Engineer: The target is a DUF3718 domain-containing protein from Ferrimonas, possibly just one domain of it: MKALLLGAIMALGCSTMAVAETRSIVAADDSMETRVCVQAATIPMRRFSKALRHNRLDYKIIGKHLRCNNEAVATFAARYNSDDRVANRLARYSNEEVRTKVKITELASLSGTLVISAN

The starting antibody Fv, numbered sequentially along its heavy (H:) and light (L:) chains, with target residues left unprefixed, is: VH: EVKLVESGGGLGQPGGSLRLSCATSGFTSSSGSSNWARQPPGKALEWLGFIQTFGDYITTEYSASVKGRFTISRDNSQGILYLQMNTLRAEDSATYYCARQEFDGPTYWGQGTSVTVSS VL: DVLMTQTPLSLPVSLGDQASISCRFSQSSLDDLGWYDLEWYLQKSGQSPKLLIYKNKNKASGVPDRFSGSGSGTDFTLKISRVEAEDLGVYYCFQSFHSTDTFGGGTKLEIK

Structure prediction before any mutation:
């Protein structure tokens, strides 16, 4: 979603839109789980790691158990976070098959409103 | 308004038990970690442990000074944090504080409850 | 294990002086970020600890601008630009990411 992932999309669809649209992010509720899902989608690994530690969480607990929008959090992060290190680190602990690459053709997720829910 | 109130302090006997309670209000329903700390008379603050609930998973940690003797638990339906103190020792005499951290934010403290363990 | 050392133990000042309190770790954090996330507290006589700074430099609600937190790596500092009488008491640094001995030993800020 950020410049690095959009850079790969830009390489494939370069010049189609001069502007990468910033999608709106809306948390479905105020639970800790949903807030962590939002962070996994939106902030780089350095900040995400600090936030987890500040909140007494770690990549093992989150990667093993957290689901975001009906996906394992690692797959969710791979889809939305431009810093692929977030998804890669989370994937180490996932019990499920994790798709660690975002489909480059998923252009619709780059605009409009993304509602994020832990489930 | 965030509020924490400790109770259950008093006089204990060596080898005996006490249970402390911390009533909380004004926090969001699922944010932050809940902690116990203590301060012996005229001494520095000492962290004792925390409890964190994330979805169905519960994580606790304890300082070496109390591990195996003290247990932290939480009643989510009532918003009450507990410290079960077993095998009391004279060095457990202190003011005991509960503290709770907002998700990705500051920590709030109660006013403390006094515990005296007679020799 | 990571040791956390708070200095000085006692800091006598005159009102209006600048004060500095240090918290130092024996090694860098083990993660990729190489830093600690500190809180600073003031405890006045007979009261519970009150949060001044969290996440190294964020002032808690109602904390005067004369307080600032700074530092990186292993060395962290709380500064008070002009000490006032209400600032007297015992200061603690706190690190919640390492489960043992997470409070500093305290610094008593007192009048000369």
């Amino acid at each position: 979603m950020k410049a690095l992932l959009l850079g790969a999309i830009m390489a494939l669809g370069c010049s189609t839109m001069a502007v990468a649209e910033t999608r709106s992010i809306v948390a479905a509720d105020d639970s800790m789980e949903t807030r962590v899902c939002v962070q996994a989608a939106t902030i780089p690994m350095r900040r995400f790691s600090k936030a987890l530690r500040h909140n007494r969480l770690d990549y093992k607990i989150i990667g093993k158990h957290l689901r975001c929008n009906n996906e394992a959090v690692a797959t969710f992060a791979a889809r939305y976070n431009s810093d692929d290190r977030v998804a890669n680190r989370l994937a180490r602990y996932s019990n499920e098959e994790v798709r660690t690459k975002v489909k480059i053709t998923e252009l619709a997720s780059l605009s409009g409103t993304l509602v994020i829910s832990a489930n | 308004e965030v509020k924490l109130v400790e109770s259950g302090g008093g006089l204990g006997q060596p080898g005996g038990s006490l249970r402390l309670s911390c009533a909380t209000s004004g926090f969001t329903s699922s944010s932050g970690s809940s902690n116990w700390a203590r301060q012996p008379p005229g001494k520095a603050l000492e962290w004792l442990g925390f409890i964190q609930t994330f979805g169905d998973y519960i994580t606790t940690e304890y300082s070496a000074s109390v591990k195996g003797r003290f247990t932290i638990s939480r009643d989510n339906s009532q918003g009450i944090l507990y410290l079960q103190m077993n095998t009391l020792r004279a060095e457990d005499s202190a003011t005991y504080y509960c503290a709770r951290q907002e998700f990705d934010g500051p920590t709030y403290w109660g006013q403390g409850t006094s515990v005296t363990v007679s020799s | 294990d990571v040791l956390m050392t708070q200095t000085p133990l006692s800091l006598p000042v005159s009102l209006g002086d600048q004060a500095s309190i240090s918290c130092r770790f024996s090694q860098s954090s083990l993660d990729d970020l190489g830093w600690y996330d500190l809180e600073w507290y003031l405890q006045k006589s007979g009261q519970s600890p009150k949060l001044l700074i969290y996440k190294n430099k964020n002032k808690a609600s109602g904390v005067p601008d004369r307080f600032s937190g700074s530092g990186s790596g292993t060395d962290f500092t709380l500064k008070i630009s002009r000490v006032e009488a209400e600032d007297l008491g015992v200061y603690y640094c706190f690190q919640s990411f390492h489960s043992t001995d997470t409070f500093g030993g305290g610094t008593k800020l007192e009048i000369k």

Analyst: Every structure and outcome here is computed, and none is confirmed by experiment.

Engineer: Rate Y to D at position L:36 as positive, negative, or null for affinity.

Analyst: Positive, by prediction. The tyrosine in this CDR-L1 position has no steady contact, whereas the aspartate forms a salt bridge with K50. The loop also gains backbone hydrogen bonds to R46 and R53, though L:D32 loses its salt bridge with R89. An acid probably suits this basic stretch of helix. The variant becomes the baseline.

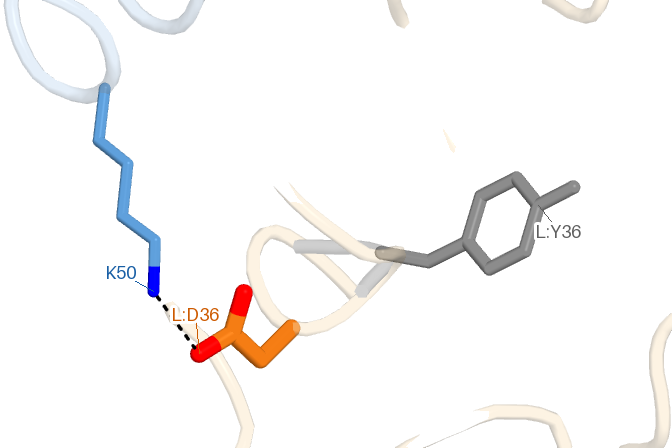
Y to D at L:36 beside K50, with the old side chain gray, the new one orange and target residues blue. Dashes in these pictures mark polar contacts in a single prediction; the discussion ignores those that don't recur across predictions.

Engineer: Is G to A at position H:55 a neutral change as far as binding goes?

Analyst: No, it's predicted to be beneficial. This CDR-H2 residue keeps its backbone hydrogen bond to E33 and now also packs against H65 and L66. The added methyl seems to fill a small gap, outweighing the contacts that H:Q101 and H:F103 lose. The alanine carries forward.

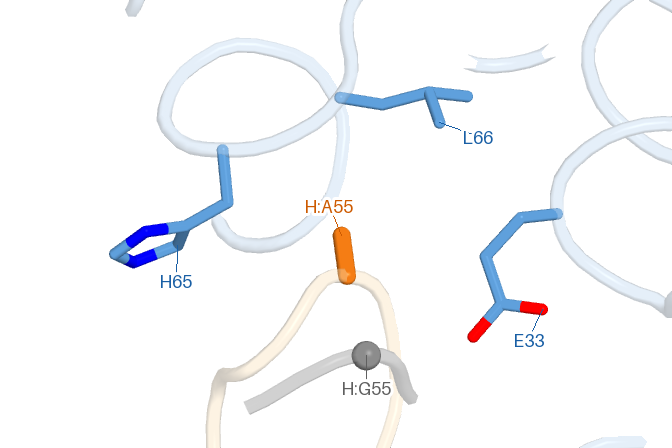
G to A at H:55, with E33, H65 and L66.

Engineer: Does G to S at position L:34 leave the target bound more firmly than the baseline does?

Analyst: No, about as firmly in the model. The glycine has no steady contact, and the serine only grazes K50 and H54, while L:K55 comes away from H54. The hydroxyl apparently finds no useful partner, and the glycine stays.

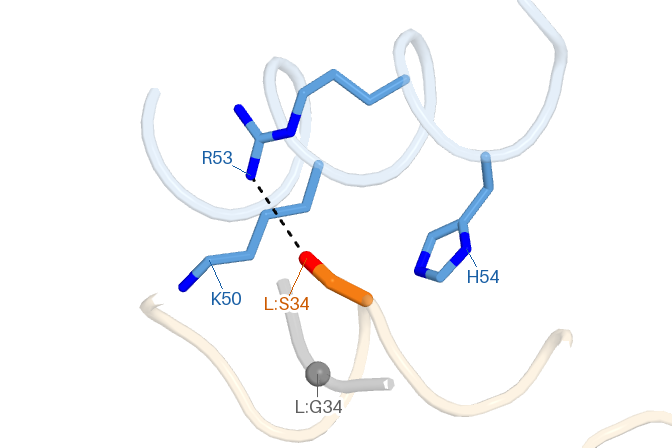
G to S at L:34, with K50, R53 and H54.

Engineer: Can the variant with T to R at position H:28 and F to N at position H:103 out-bind the baseline?

Analyst: No, it's predicted to fall far short. Either residue at H:28 only brushes D30. In CDR-H3, the phenylalanine lies against M32 and N55 and makes a backbone hydrogen bond to R35, but the asparagine keeps only M32. Losing the ring is a plausible cause, though the two mutations aren't separated.

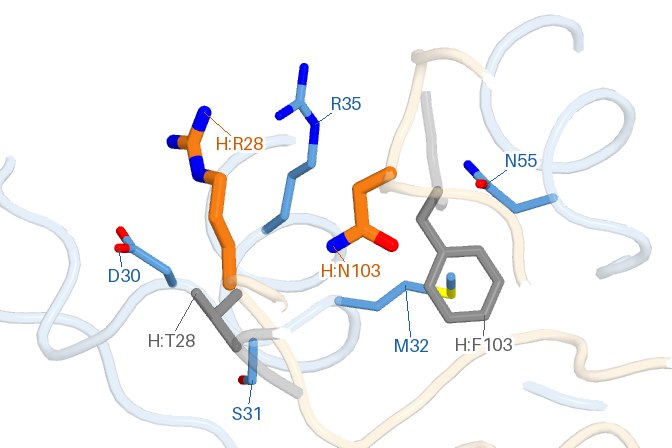
T to R at H:28 and F to N at H:103, with D30, M32, R35 and N55.

Engineer: How does F to R at position H:54 rate for affinity: positive, negative, or null?

Analyst: Strongly negative, most likely. The phenylalanine nestles among M32, E33, V36, L57, I62 and L66, and with arginine the model finds no reliable way to place the binder. That pocket is mostly hydrophobic, so burying a charge there is probably costly, even with E33 nearby.

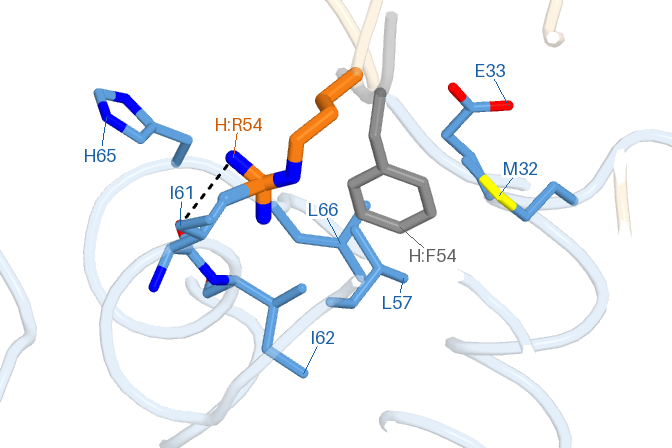
F to R at H:54, with M32, E33, L57, I62 and L66.

Engineer: Is pairing Q to R at position H:52 with Y to N at position H:57 neutral for binding?

Analyst: No, it's predicted to be detrimental. The glutamine hydrogen-bonds to the backbone of both N55 and R56. Arginine keeps only the R56 bond and leans on L57. At H:57, asparagine retains the tyrosine's contact with H65 but not with I61. Either loss could matter, so the pair is dropped with no single culprit.

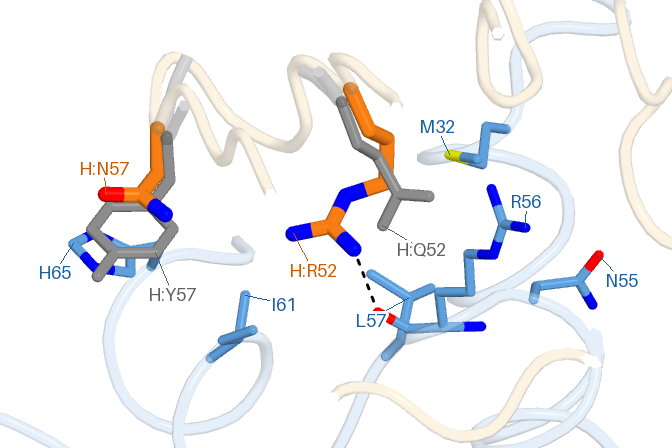
Q to R at H:52 and Y to N at H:57, with N55, R56, L57, I61 and H65.

Engineer: I'm curious whether D to N at position H:104 holds the target more firmly than the baseline.

Analyst: No, less firmly, according to the prediction. Both residues hydrogen-bond to N55 through backbone and side chain, so the contacts don't explain it. The negative charge may help near R35, but that is an inference. The aspartate stays.

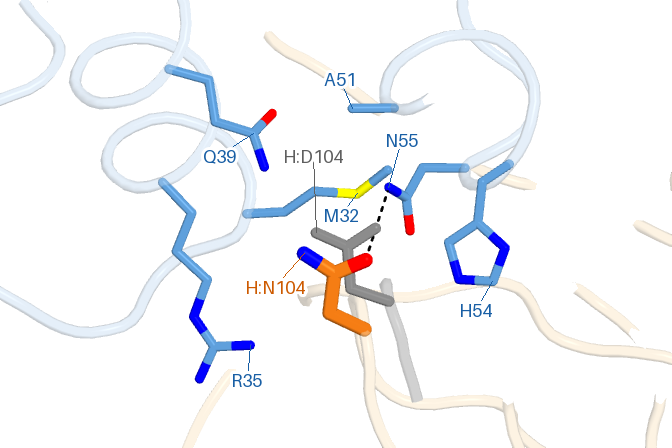
D to N at H:104, with R35, H54 and N55.

Engineer: Can F to L at position H:103, together with D to F at position H:104, out-bind the baseline?

Analyst: No, its predicted binding is far weaker. The leucine touches S31 and M32 but leaves N55, and the new phenylalanine rests on R35 without the aspartate's bonds to N55. The binder shifts, and H:Q52 loses its bond to R56. Hydrophobic packing seems a poor substitute for the hold on N55, though neither mutation is isolated.

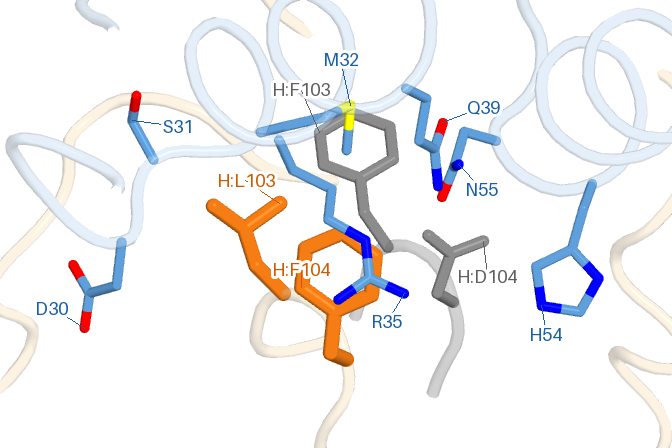
F to L at H:103 and D to F at H:104, with S31, M32, R35 and N55.

Engineer: Rate Q to D at position H:52 for affinity.

Analyst: Sharply negative, by prediction. The glutamine's bonds to the N55 and R56 backbone give way to a complex the model can't place with confidence. Aspartate is shorter and cannot donate hydrogen bonds, so it probably fails to engage this loop, despite the arginine there.

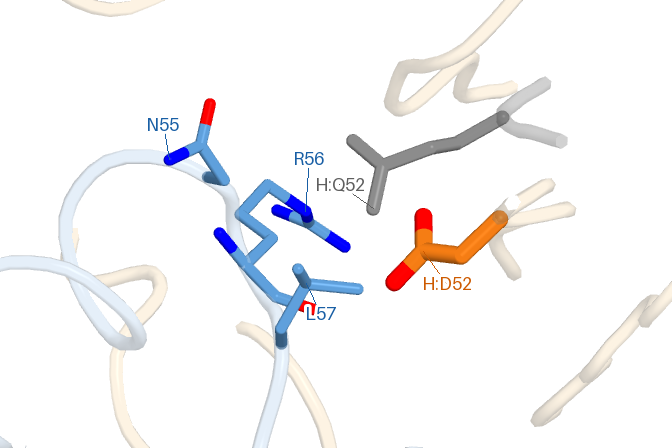
Q to D at H:52, with N55, R56 and L57.

Engineer: Is Y to S at position H:57 a neutral change?

Analyst: Yes, about neutral in the model, so the baseline stands. Serine keeps H65 and gives up I61, while H:D56 gains a hydrogen bond to H65 and H:A55 slips off L66. The ring looks dispensable, which suggests that the arginine at H:52 was the larger problem in the earlier pair.

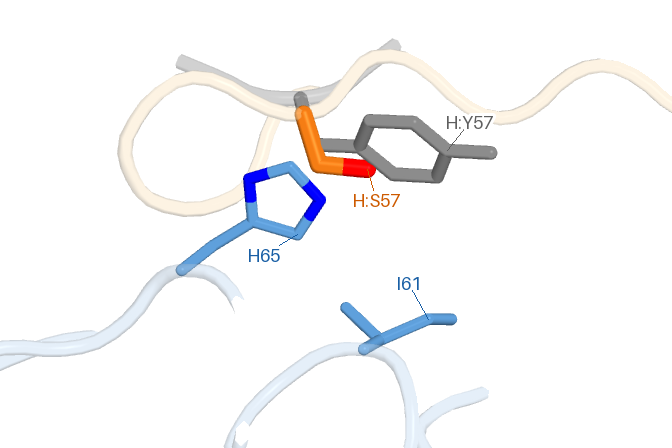
Y to S at H:57, with I61 and H65.

Engineer: Do F to W at position H:50 and T to R at position H:53 leave the target bound more firmly?

Analyst: No, the predicted hold is much the same. Tryptophan packs against R56 as phenylalanine does, and either residue at H:53 scarcely reaches E33. Small gains and losses elsewhere appear to cancel. Either flat ring seems able to support the arginine, and neither mutation is kept.

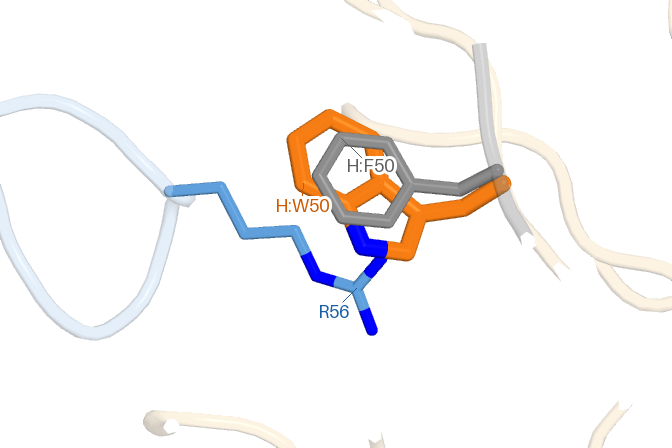
F to W at H:50, with R56.

Engineer: Can the variant with Y to I at position H:57 and S to W at position L:96 out-bind the baseline?

Analyst: Yes, the prediction says it can. Isoleucine keeps the H65 contact and loses I61. In CDR-L3, the serine hardly reaches R56, whereas tryptophan spreads across H54, N55 and R56. That added surface could help, but the pair doesn't show which mutation is responsible. Both enter the baseline.

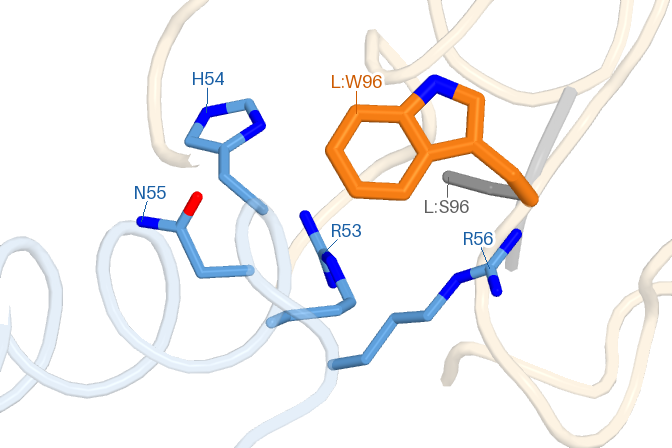
S to W at L:96, with R53, H54, N55 and R56.

Engineer: Are F to S at position H:50 and D to S at position H:104 together positive, negative, or null for affinity?

Analyst: Very negative, most likely, and no dependable binding arrangement emerges. In the baseline, H:F50 supports R56, and H:D104 bonds to N55 and now forms a salt bridge with R35. Serine offers neither a broad face nor a charge, so either mutation could be at fault.

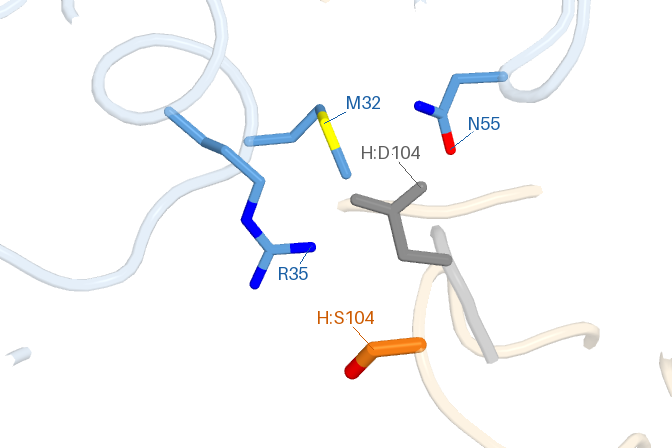
D to S at H:104, with M32, R35 and N55.

Engineer: Is F to L at position L:94 neutral as far as binding goes?

Analyst: Yes, it's predicted to be roughly neutral. The phenylalanine only skims R56, and the leucine has no lasting contact, while H:S33 and L:D31 pick up some packing. There seems to be little at stake here, and the baseline is unchanged.

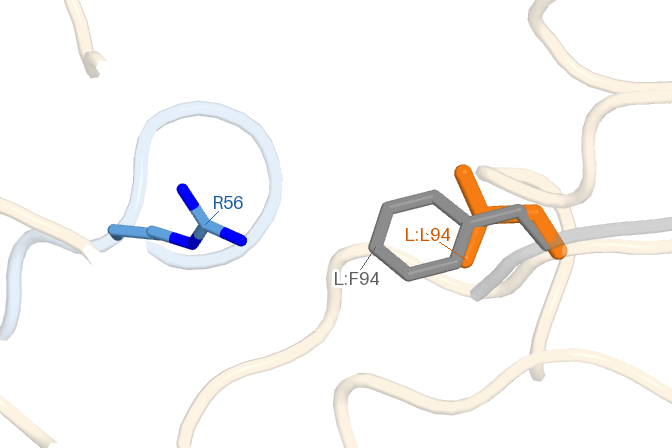
F to L at L:94, with R56.

Engineer: Does W to T at position L:96 leave the target bound more firmly than the baseline does?

Analyst: No, just about as firmly, by prediction. Threonine gives up the packing on H54, N55 and R56, and H:D104 loses its salt bridge, but H:F103 gains R35 and V36, which may compensate. The tryptophan stays, yet it looks nonessential and can't simply be credited with the earlier gain.

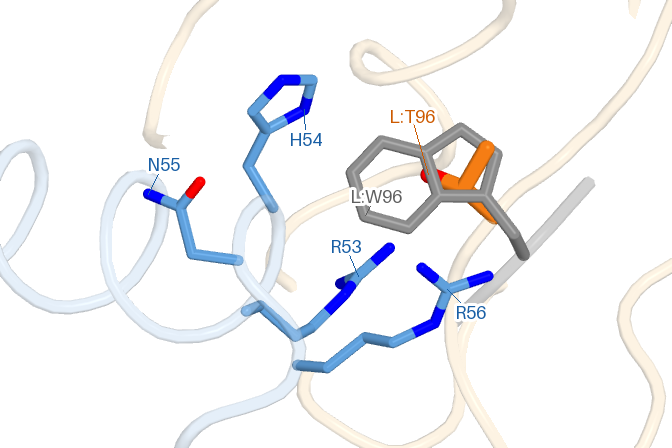
W to T at L:96, with H54, N55 and R56.

Engineer: Can F to W at position H:103 with D to G at position L:37 out-bind the baseline?

Analyst: Yes, it's expected to. Tryptophan covers M32 and N55 as phenylalanine does. Glycine gives up the aspartate's hydrogen bond and packing with H54, while L:G34 gains a backbone bond to K50. A broader ring or a more flexible CDR-L1 might help, but the contacts don't settle which. Both mutations carry forward.

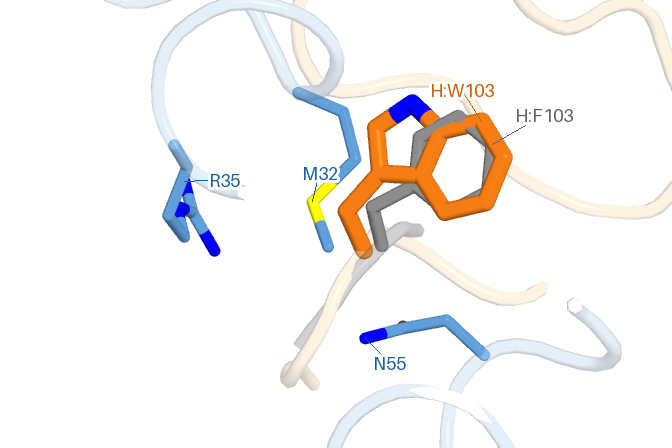
F to W at H:103, with M32, R35 and N55.

Engineer: Rate N to E at position H:35 with D to G at position L:36 for affinity.

Analyst: Heavily negative, in the model. Glutamate turns a hydrogen bond with R56 into a salt bridge, but glycine abandons the aspartate's packing on K50. H:Q52 also loses its bond to R56, and H:D104 loses its side-chain bonds to R35 and N55. The new charge pair apparently can't offset these losses, though the blame can't be divided.

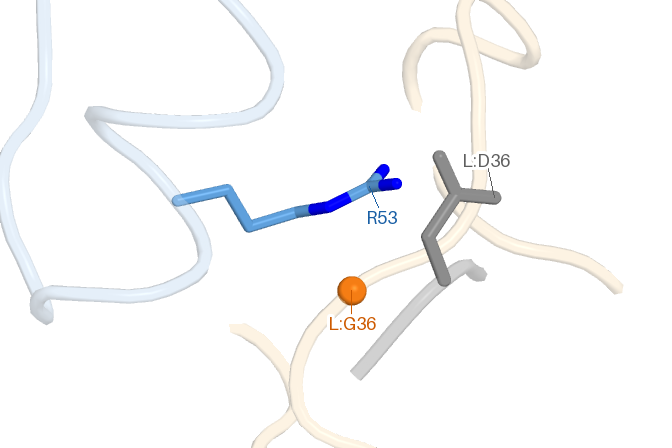
D to G at L:36, with R53.

Engineer: Which design comes out best overall?

Analyst: The one carrying H:A55, H:I57, H:W103, L:D36, L:G37 and L:W96. It is predicted to bind far better than the start, with a confidently modelled interface, and its sequence is: VH: EVKLVESGGGLGQPGGSLRLSCATSGFTSSSGSSNWARQPPGKALEWLGFIQTFADIITTEYSASVKGRFTISRDNSQGILYLQMNTLRAEDSATYYCARQEWDGPTYWGQGTSVTVSS VL: DVLMTQTPLSLPVSLGDQASISCRFSQSSLDDLGWDGLEWYLQKSGQSPKLLIYKNKNKASGVPDRFSGSGSGTDFTLKISRVEAEDLGVYYCFQWFHSTDTFGGGTKLEIK

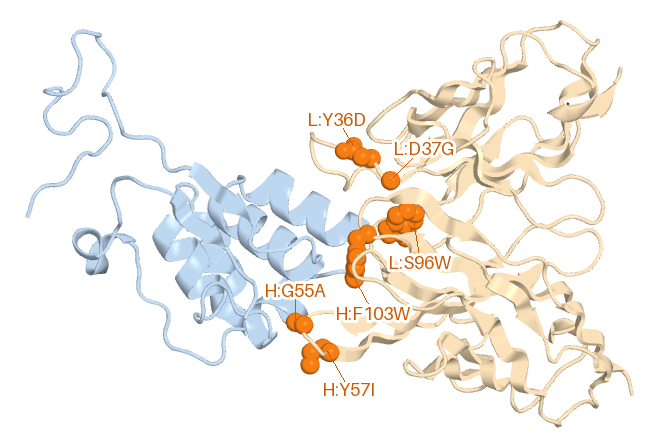
The whole final complex, with the target pale blue, the binder pale orange and side chains that differ from the start as orange spheres.

Engineer: What does this target want from a binder?

Analyst: The predictions favor a hydrophobic ring at H:54, in the pocket lined by M32, V36, L57, I62 and L66, with alanine beside it at H:55. They favor glutamine at H:52 for the backbone of N55 and R56, and aspartate at H:104 and L:36, facing R35 and K50. Aromatics at H:50, against R56, and H:103, against M32 and N55, also look useful, though that evidence comes from paired mutations. H:57, L:34, L:94 and L:96 tolerate the single substitutions tried.

They argue against arginine in the H:54 pocket, a charged replacement for H:Q52, and removing the acid at H:104. Although much of this site is basic, an added acid seems to help only where it preserves the surrounding hydrogen bonds.